Design review of a minibinder against a Nonomuraea anti-anti-sigma factor

The site on this Nonomuraea anti-anti-sigma factor mixed hydrophobic side chains, many of them on helices, with aspartates and arginines. A binder had to cover the nonpolar surface while leaving the charged groups either solvated or suitably paired.

Target sequence: MNTERANPDLYMDHFQLSEQAMNGAAKVTVSGEIDLAALLPLQELLFGTMNGPSSTTEVDLGNVSFMDASGITALIRADDKARDVGGRLHLSHVPERVFRLLKIFDLDHRFSILA

Starting minibinder, 73 residues: SDDEGVEVSPEAKEIFEQLVDRAAERLAELTGDPGMTKKERKIIVLNEILDAAKDVPKLRKLAKMLLKEVEAQ

Here is the predicted structure of the unmutated complex.
């Protein structure tokens, strides 16, 4: 059963995406293995939260078990889109293994990473 | 490729190769195209990274280096 039409939650294979509106900001929760299957759904969901200079999007990575090059690509493109519209994107609850990937690729200073 | 002043460690290269390999494997699962080789899938993944990483020098250098190695195979 596909529930995507009226529900911001998306589940496929080994990942899940959900969105919550919080006082004029969006929080996107990302769970599971973030690879090519998640690339387009994640990009589309994040882009949909980026509606202008007042937009703020938090990407909660706390339940991400794995991220490959496609996952990193999605985050980079989302950060670019946020900057393009004058909004902000923040990463939260970044798992140590994901943070190490960001650091190795000099992306840890590119993203706004919340404590 | 040779972005001047950008250093990549052997560890970073190995990890990057593993991430690209995993992405290429996933591409194969999702497309199911029997005519597409693993080499071709890696090239697709690497070009996606290059497209996204226009202002991330280390990631661009890693992608260019691996692309050259893959194309030489």
């Amino acid at each position: 059963m596909n529930t995507e039409r009226a529900n911001p939650d998306l589940y496929m294979d080994h990942f899940q995406l959900s969105e919550q509106a919080m006082n004029g900001a969006a929080k996107v929760t990302v769970s599971g293995e973030i690879d090519l299957a998640a690339l387009l759904p994640l990009q589309e969901l994040l882009f949909g939260t980026m509606n202008g200079p007042s937009s703020t999007t938090e990407v909660d990575l706390g339940n991400v078990s794995f991220m490959d090059a496609s996952g990193i690509t999605a985050l980079i493109r989302a950060d670019d889109k946020a900057r393009d519209v004058g909004g902000r994107l923040h990463l939260s609850h970044v798992p140590e293994r994901v943070f190490r990937l960001l650091k190795i690729f000099d992306l840890d200073h590119r993203f706004s990473i919340l404590a | 490729s040779d972005d001047e002043g950008v250093e990549v460690s052997p560890e970073a290269k190995e990890i990057f190769e593993q991430l690209v390999d995993r992405a290429a494997e996933r591409l194969a699962e999702l497309t199911g195209d029997p005519g597409m080789t693993k080499k071709e899938r890696k090239i697709i993944v690497l070009n996606e990274i290059l497209d996204a990483a226009k202002d991330v020098p280390k990631l661009r250098k890693l992608a260019k280096m691996l692309l050259k190695e893959v194309e030489a195979q």

All structures and binding changes described here were computed, and none was measured in the lab. Each mutant was made from the best design so far, called the parent, and compared with it. Substitutions always refer to the binder.

Against the target, the I15T form was predicted to perform on a par with the parent, which was kept. In helix 1, isoleucine and threonine alike only grazed target L101, I104 and F105, so there seemed to be little hydrophobic contact to lose in this background.

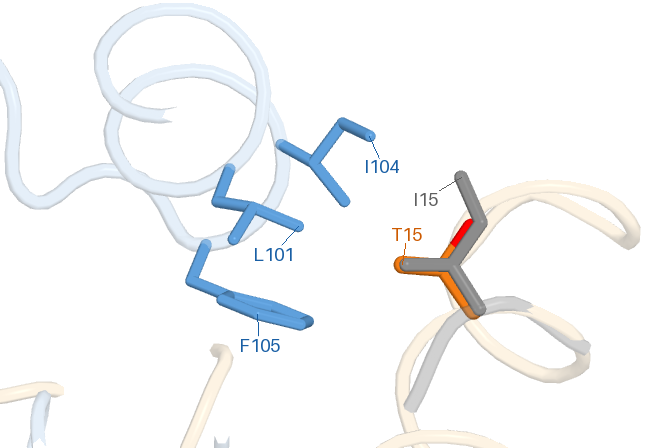
I15T, with the old side chain in gray, the new one in orange, and target L101, I104 and F105 in blue. Only one of the repeated predictions is pictured each time, with dashes for its possible hydrogen bonds; only those that persist from model to model count as bonds in the text.

The F16A substitution was about neutral for predicted affinity and was not retained. Alanine in this helix 1 position still met target F105, as phenylalanine had, suggesting that the binder's aromatic ring was dispensable.

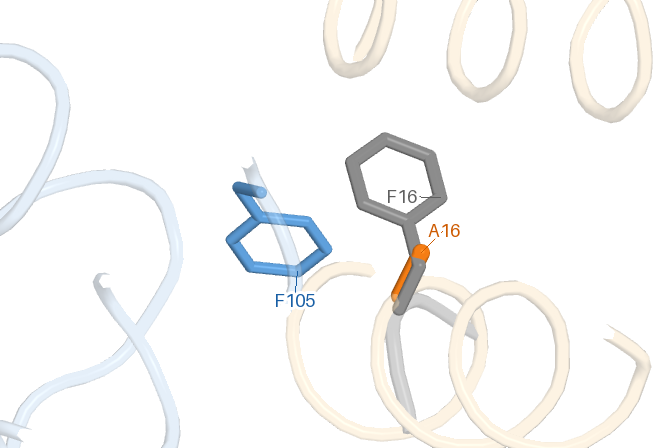
F16A beside target F105.

With I49H, modelled affinity for the target worsened, and the parent stayed. The helix 2 isoleucine had rested against target A69. Histidine kept that contact, reached target I72, and hydrogen-bonded to the A69 backbone and to target T73, while the salt bridge from binder D55 to target R110 disappeared. The new bonds may not have repaid the cost of removing a polar ring from water.

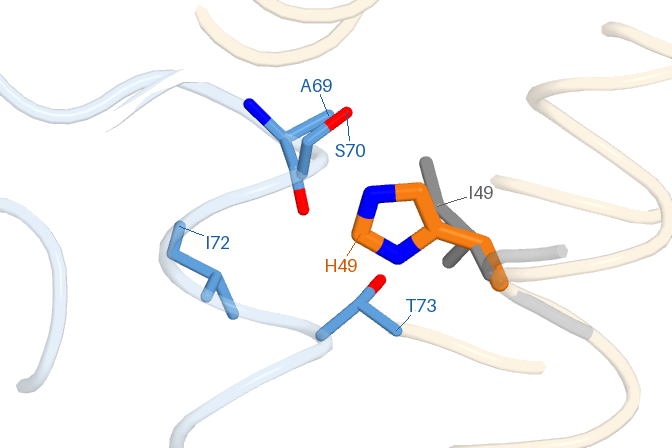
I49H with target A69, S70, I72 and T73.

V56T seemed binding-neutral in the prediction and was not carried forward. The loop valine had touched target L107, and the similarly sized threonine touched both L107 and target R110. That gain may have been offset elsewhere, as binder A52 left target T73 and binder D55 lost its salt bridge to R110.

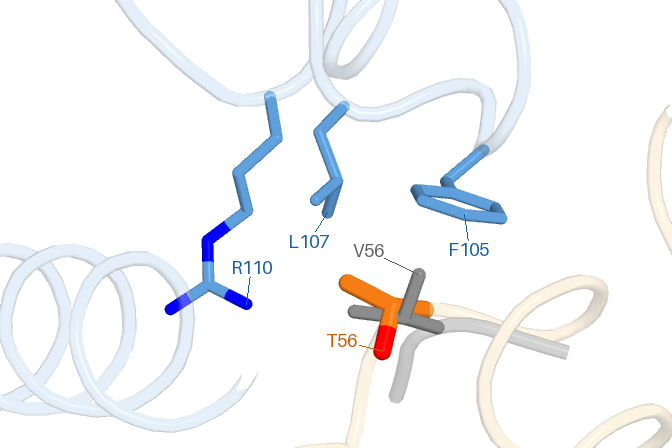
V56T with target F105, L107 and R110.

Taken together, L30Y, D51Q, V56M and L59V were expected to give looser binding than the parent, and were dropped. In helix 1, Y30 kept target A37 but lost L36, and in helix 2, Q51 gave up the salt bridge to target R77. Binder M56 added target I76 and R110 to its L107 contact, while V59 in helix 3 traded target F105 for L107. Binder A52 also left target T73. No single substitution could be blamed.

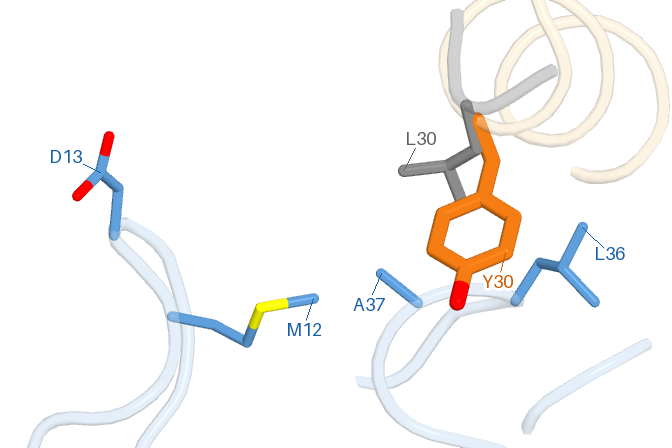
L30Y with target M12, D13, L36 and A37.

The L59R mutant was predicted to be a far worse binder than the parent and was discarded. Leucine had lain against target F105. Arginine still did, and also reached target I72 and I76, with hydrogen bonds to T73 and the A69 backbone. Binder I15 gained target I104, while binder D55 lost its pairing with target R110. An unpaired charge among hydrophobic side chains probably cost more than the added contacts returned.

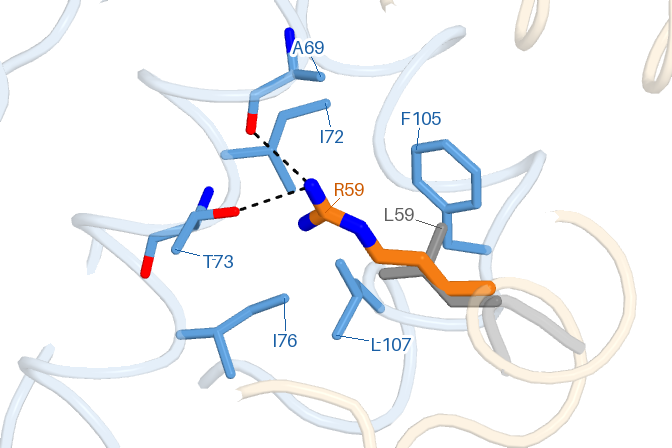
L59R with target A69, I72, T73, I76, F105 and L107.

The D55N form performed about as well as the parent in the model, so the parent stood. The loop aspartate had paired with target R110 but also sat near the like charge of target D80. Asparagine removed both attraction and repulsion, perhaps an even exchange, and made a backbone hydrogen bond with R110. Binder E48 gained a backbone hydrogen bond with target R77.

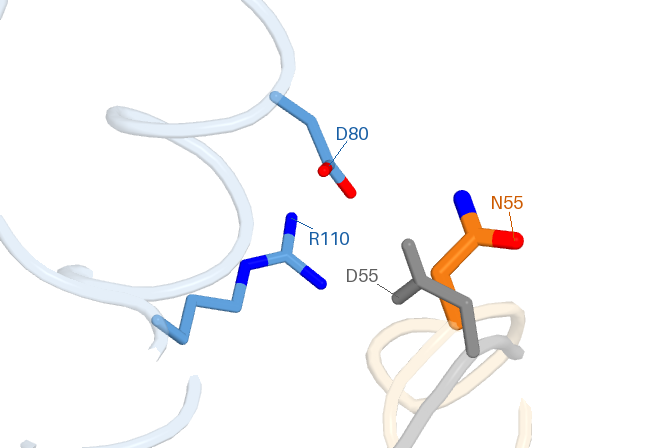
D55N with target D80 and R110.

The L19Y substitution reduced predicted affinity and was not kept. This helix 1 leucine had contacted target D68, L101 and F105, and tyrosine exchanged F105 for target F66. Binder E48 gained a backbone hydrogen bond with target R77, and binder D55 lost its bridge to target R110. The larger, more polar ring apparently fitted this patch less well than leucine.

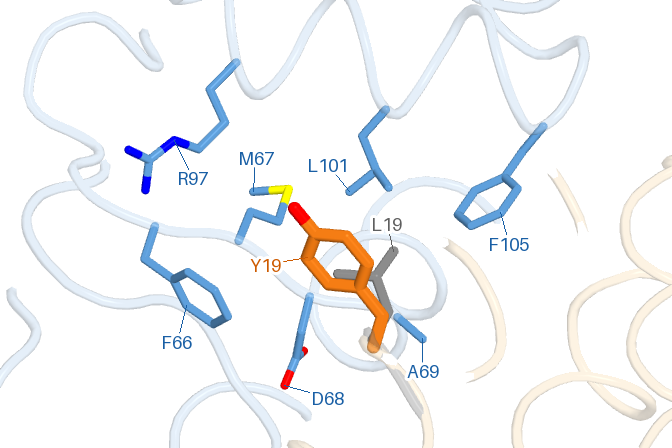
L19Y with target residues including F66, D68, L101 and F105.

With V56D, computed affinity for the target improved, and this mutant became the parent. Aspartate preserved valine's contact with target L107 and took over the salt bridge to target R110 from binder D55, which no longer sat close to target D80. In helix 1, binder E11 and A12 gained contact with target I104. Position 56 seemed the better place for an acid, reaching the arginine without the nearby repulsion.

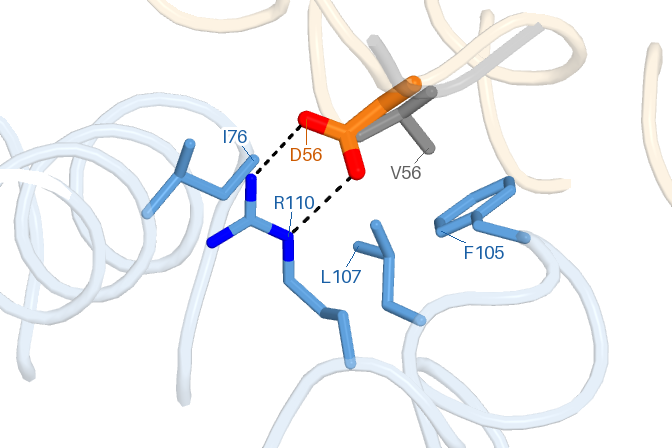
V56D with target I76, F105, L107 and R110.

The combination of F16Y, L19P, R22K and D56E seemed to hurt predicted binding severely and was set aside. In the parent, binder F16 and L19 had shared target F105, R22 had met target F66 and D68, and D56 had paired with target R110. The mutant could not be placed reliably, so its contacts were unknown. Proline, which lacks the amide hydrogen a helix needs, may have disrupted helix 1, but it was not tested alone.

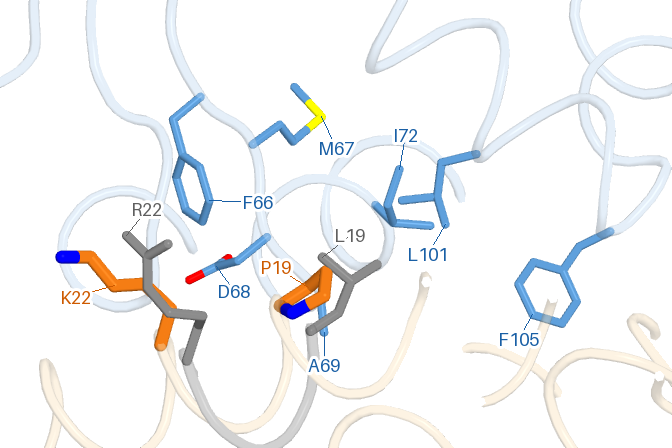
L19P and R22K with target residues including F66, D68, L101 and F105.

The mutant carrying E11V, R22F, R26V and E29D was expected to bind far less tightly than the parent, which stayed. It too had no dependable bound arrangement. Of these helix 1 residues, E11 had touched target I104, R22 had lain along target F66 and D68, and R26 had formed a salt bridge with target D35, while E29 had no consistent partner. Removing both arginines near target aspartates was a plausible but unproven cause.

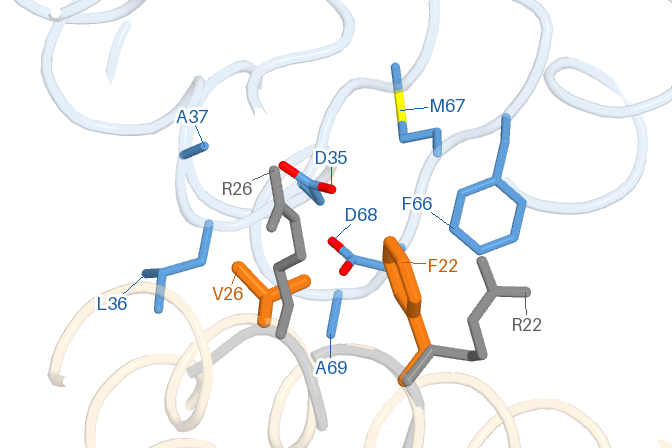
R22F and R26V laid onto the parent's pose, with target residues including D35, L36, F66 and D68.

With I15V, V20I, L27I and D56R, the design was a far worse predicted binder than the parent and was not pursued. The conservative helix 1 substitutions left their own contacts unchanged. Binder R56 kept target L107, reached I76 and paired with D80, but put a positive charge beside target R110. Binder D55 regained its bridge to R110, while binder E11 and A12 left target I104. The charge reversal was the likeliest cause, though it was not isolated.

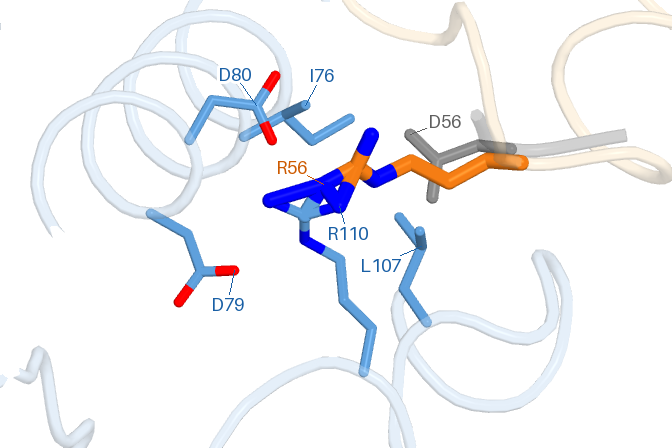
D56R with target I76, D79, D80, L107 and R110.

Against the target, the form with V20L, E48W, A52L and K58M was predicted to perform far worse than the parent and was dropped. Binder V20 had only brushed target A69, E48 and A52 had engaged target R77, and K58 in helix 3 had hydrogen-bonded to the backbone of target I104. Lost polar interactions and added bulk could both have mattered, but no trustworthy complex emerged to show this.

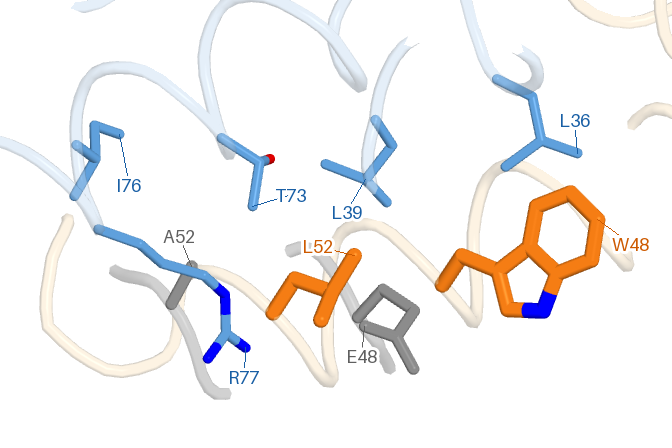
A52L and E48W with target L36, L39, T73, I76 and R77.

The I15T substitution, now made in the V56D parent, sharply reduced predicted affinity and was not adopted. Isoleucine's faint contacts with target L101, I104 and F105 gave way to none that persisted. The binder shifted, its L19 leaving target A69 and its L30 leaving target A37. The local contacts did not explain so large a loss from a previously neutral substitution.

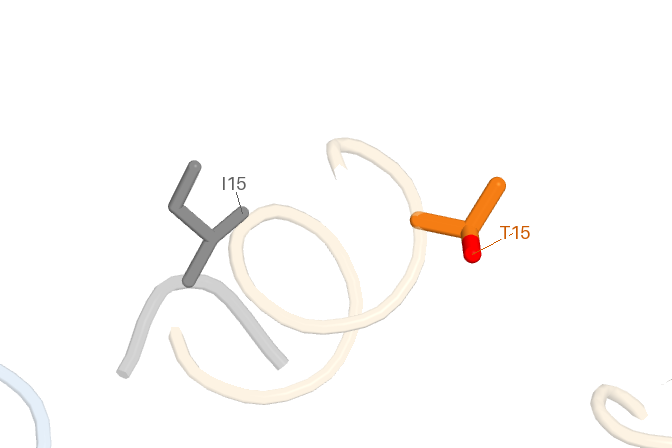
I15T with the old binder laid onto the new pose and no target residue near enough to draw.

With A23Q, I43K, D51E and D56E, modelled affinity was roughly maintained, and the parent was kept. In helix 1, A23 had skimmed target D68, A69 and S70, whereas glutamine settled against D68 and A69 and hydrogen-bonded to S70 and the A69 backbone. Binder position 43 still had no regular partner, and E51 and E56 preserved the bridges to target R77 and R110. Losses may have balanced the gains, as binder E11 and A12 left target I104 and binder L19 left A69.

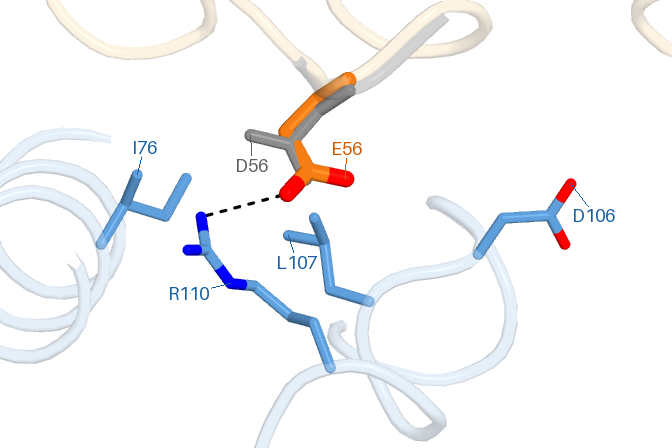
D56E with target I76, D106, L107 and R110.

R26N seemed to hurt binding in the prediction and was not retained. Arginine had lain against target D35 and L36 and formed a salt bridge with D35. The shorter, neutral asparagine hydrogen-bonded to target D68 instead. Binder E11 and A12 lost target I104, and binder L19 lost target L101. Arginine's reach and charge probably helped to seat helix 1.

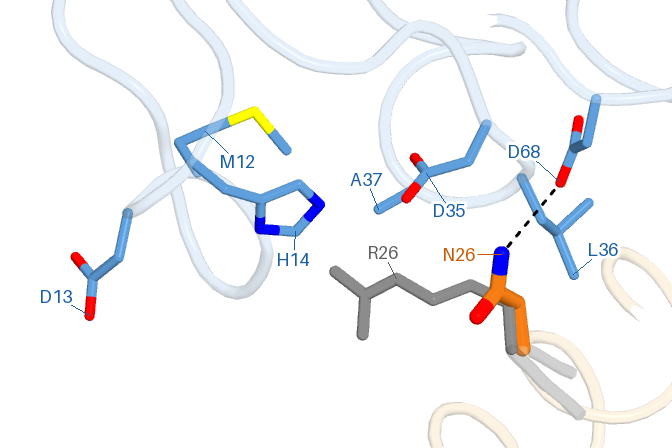
R26N with target residues including D13, D35, L36 and D68.

Taken together, I15T, E48D, I49V and D55N were expected to give tighter binding than the parent, and all were carried forward. Binder T15 rested against target F105, which isoleucine had only grazed. In helix 2, D48 kept the salt bridge to target R77 and added a backbone hydrogen bond with it and a hydrogen bond to target T73, while V49 moved from target A69 to T73. Binder position 55 had no lasting contact before or after, and binder L19 gained a hydrogen bond between its backbone and that of target A69. Shorter side chains may have let helix 2 sit more snugly, but the credit belonged to the set.

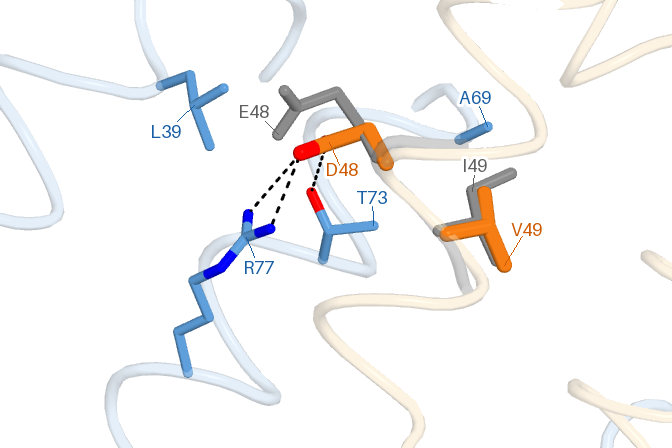
E48D and I49V with target L39, A69, T73 and R77.

This last mutant was the best design overall. It differed from the start by I15T, E48D, I49V, D55N and V56D, had a confidently modelled interface, and was predicted to bind far better than the starting design.

Final sequence: SDDEGVEVSPEAKETFEQLVDRAAERLAELTGDPGMTKKERKIIVLNDVLDAAKNDPKLRKLAKMLLKEVEAQ

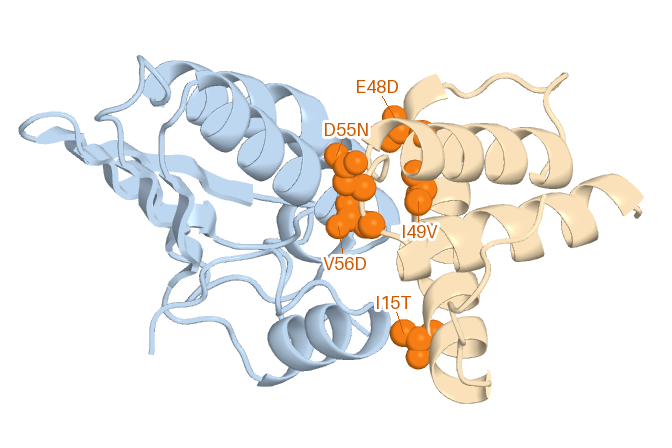
The final complex, with the target in pale blue, the binder in pale orange, and side chains that differ from the start as orange spheres.

The predictions favored a binder that covered the target's hydrophobic patches and paired with the charges around them. Binder L19, L59 and L62 gathered around target F105, with leucine preferred over tyrosine at 19 and strongly over arginine at 59. Binder F16 joined them, although alanine served about as well in the starting design. Binder L27 and L30 covered target L36, and binder K58 paired with target D106, but these positions were never varied alone.

For charge pairing, the predictions favored arginine at binder position 26, facing target D35 and D13, and an acid at 56, facing target R110. Aspartate at 56 was the only substitution that helped by itself, and glutamate there was tolerated in one combination. The best design also kept acids at 48 and 51 for target R77, with compact nonpolar side chains at 49 and 52 against target T73. The predictions argued against histidine at 49 and asparagine at 26 and, on the weaker evidence of combined mutants, against proline in helix 1, arginine at 56, and bulk at 48 and 52. Extra hydrogen bonds did not reliably raise predicted affinity. Threonine at 15 was neutral in one background, very harmful in another and part of the best design, so its effect should not be assumed to transfer between parents.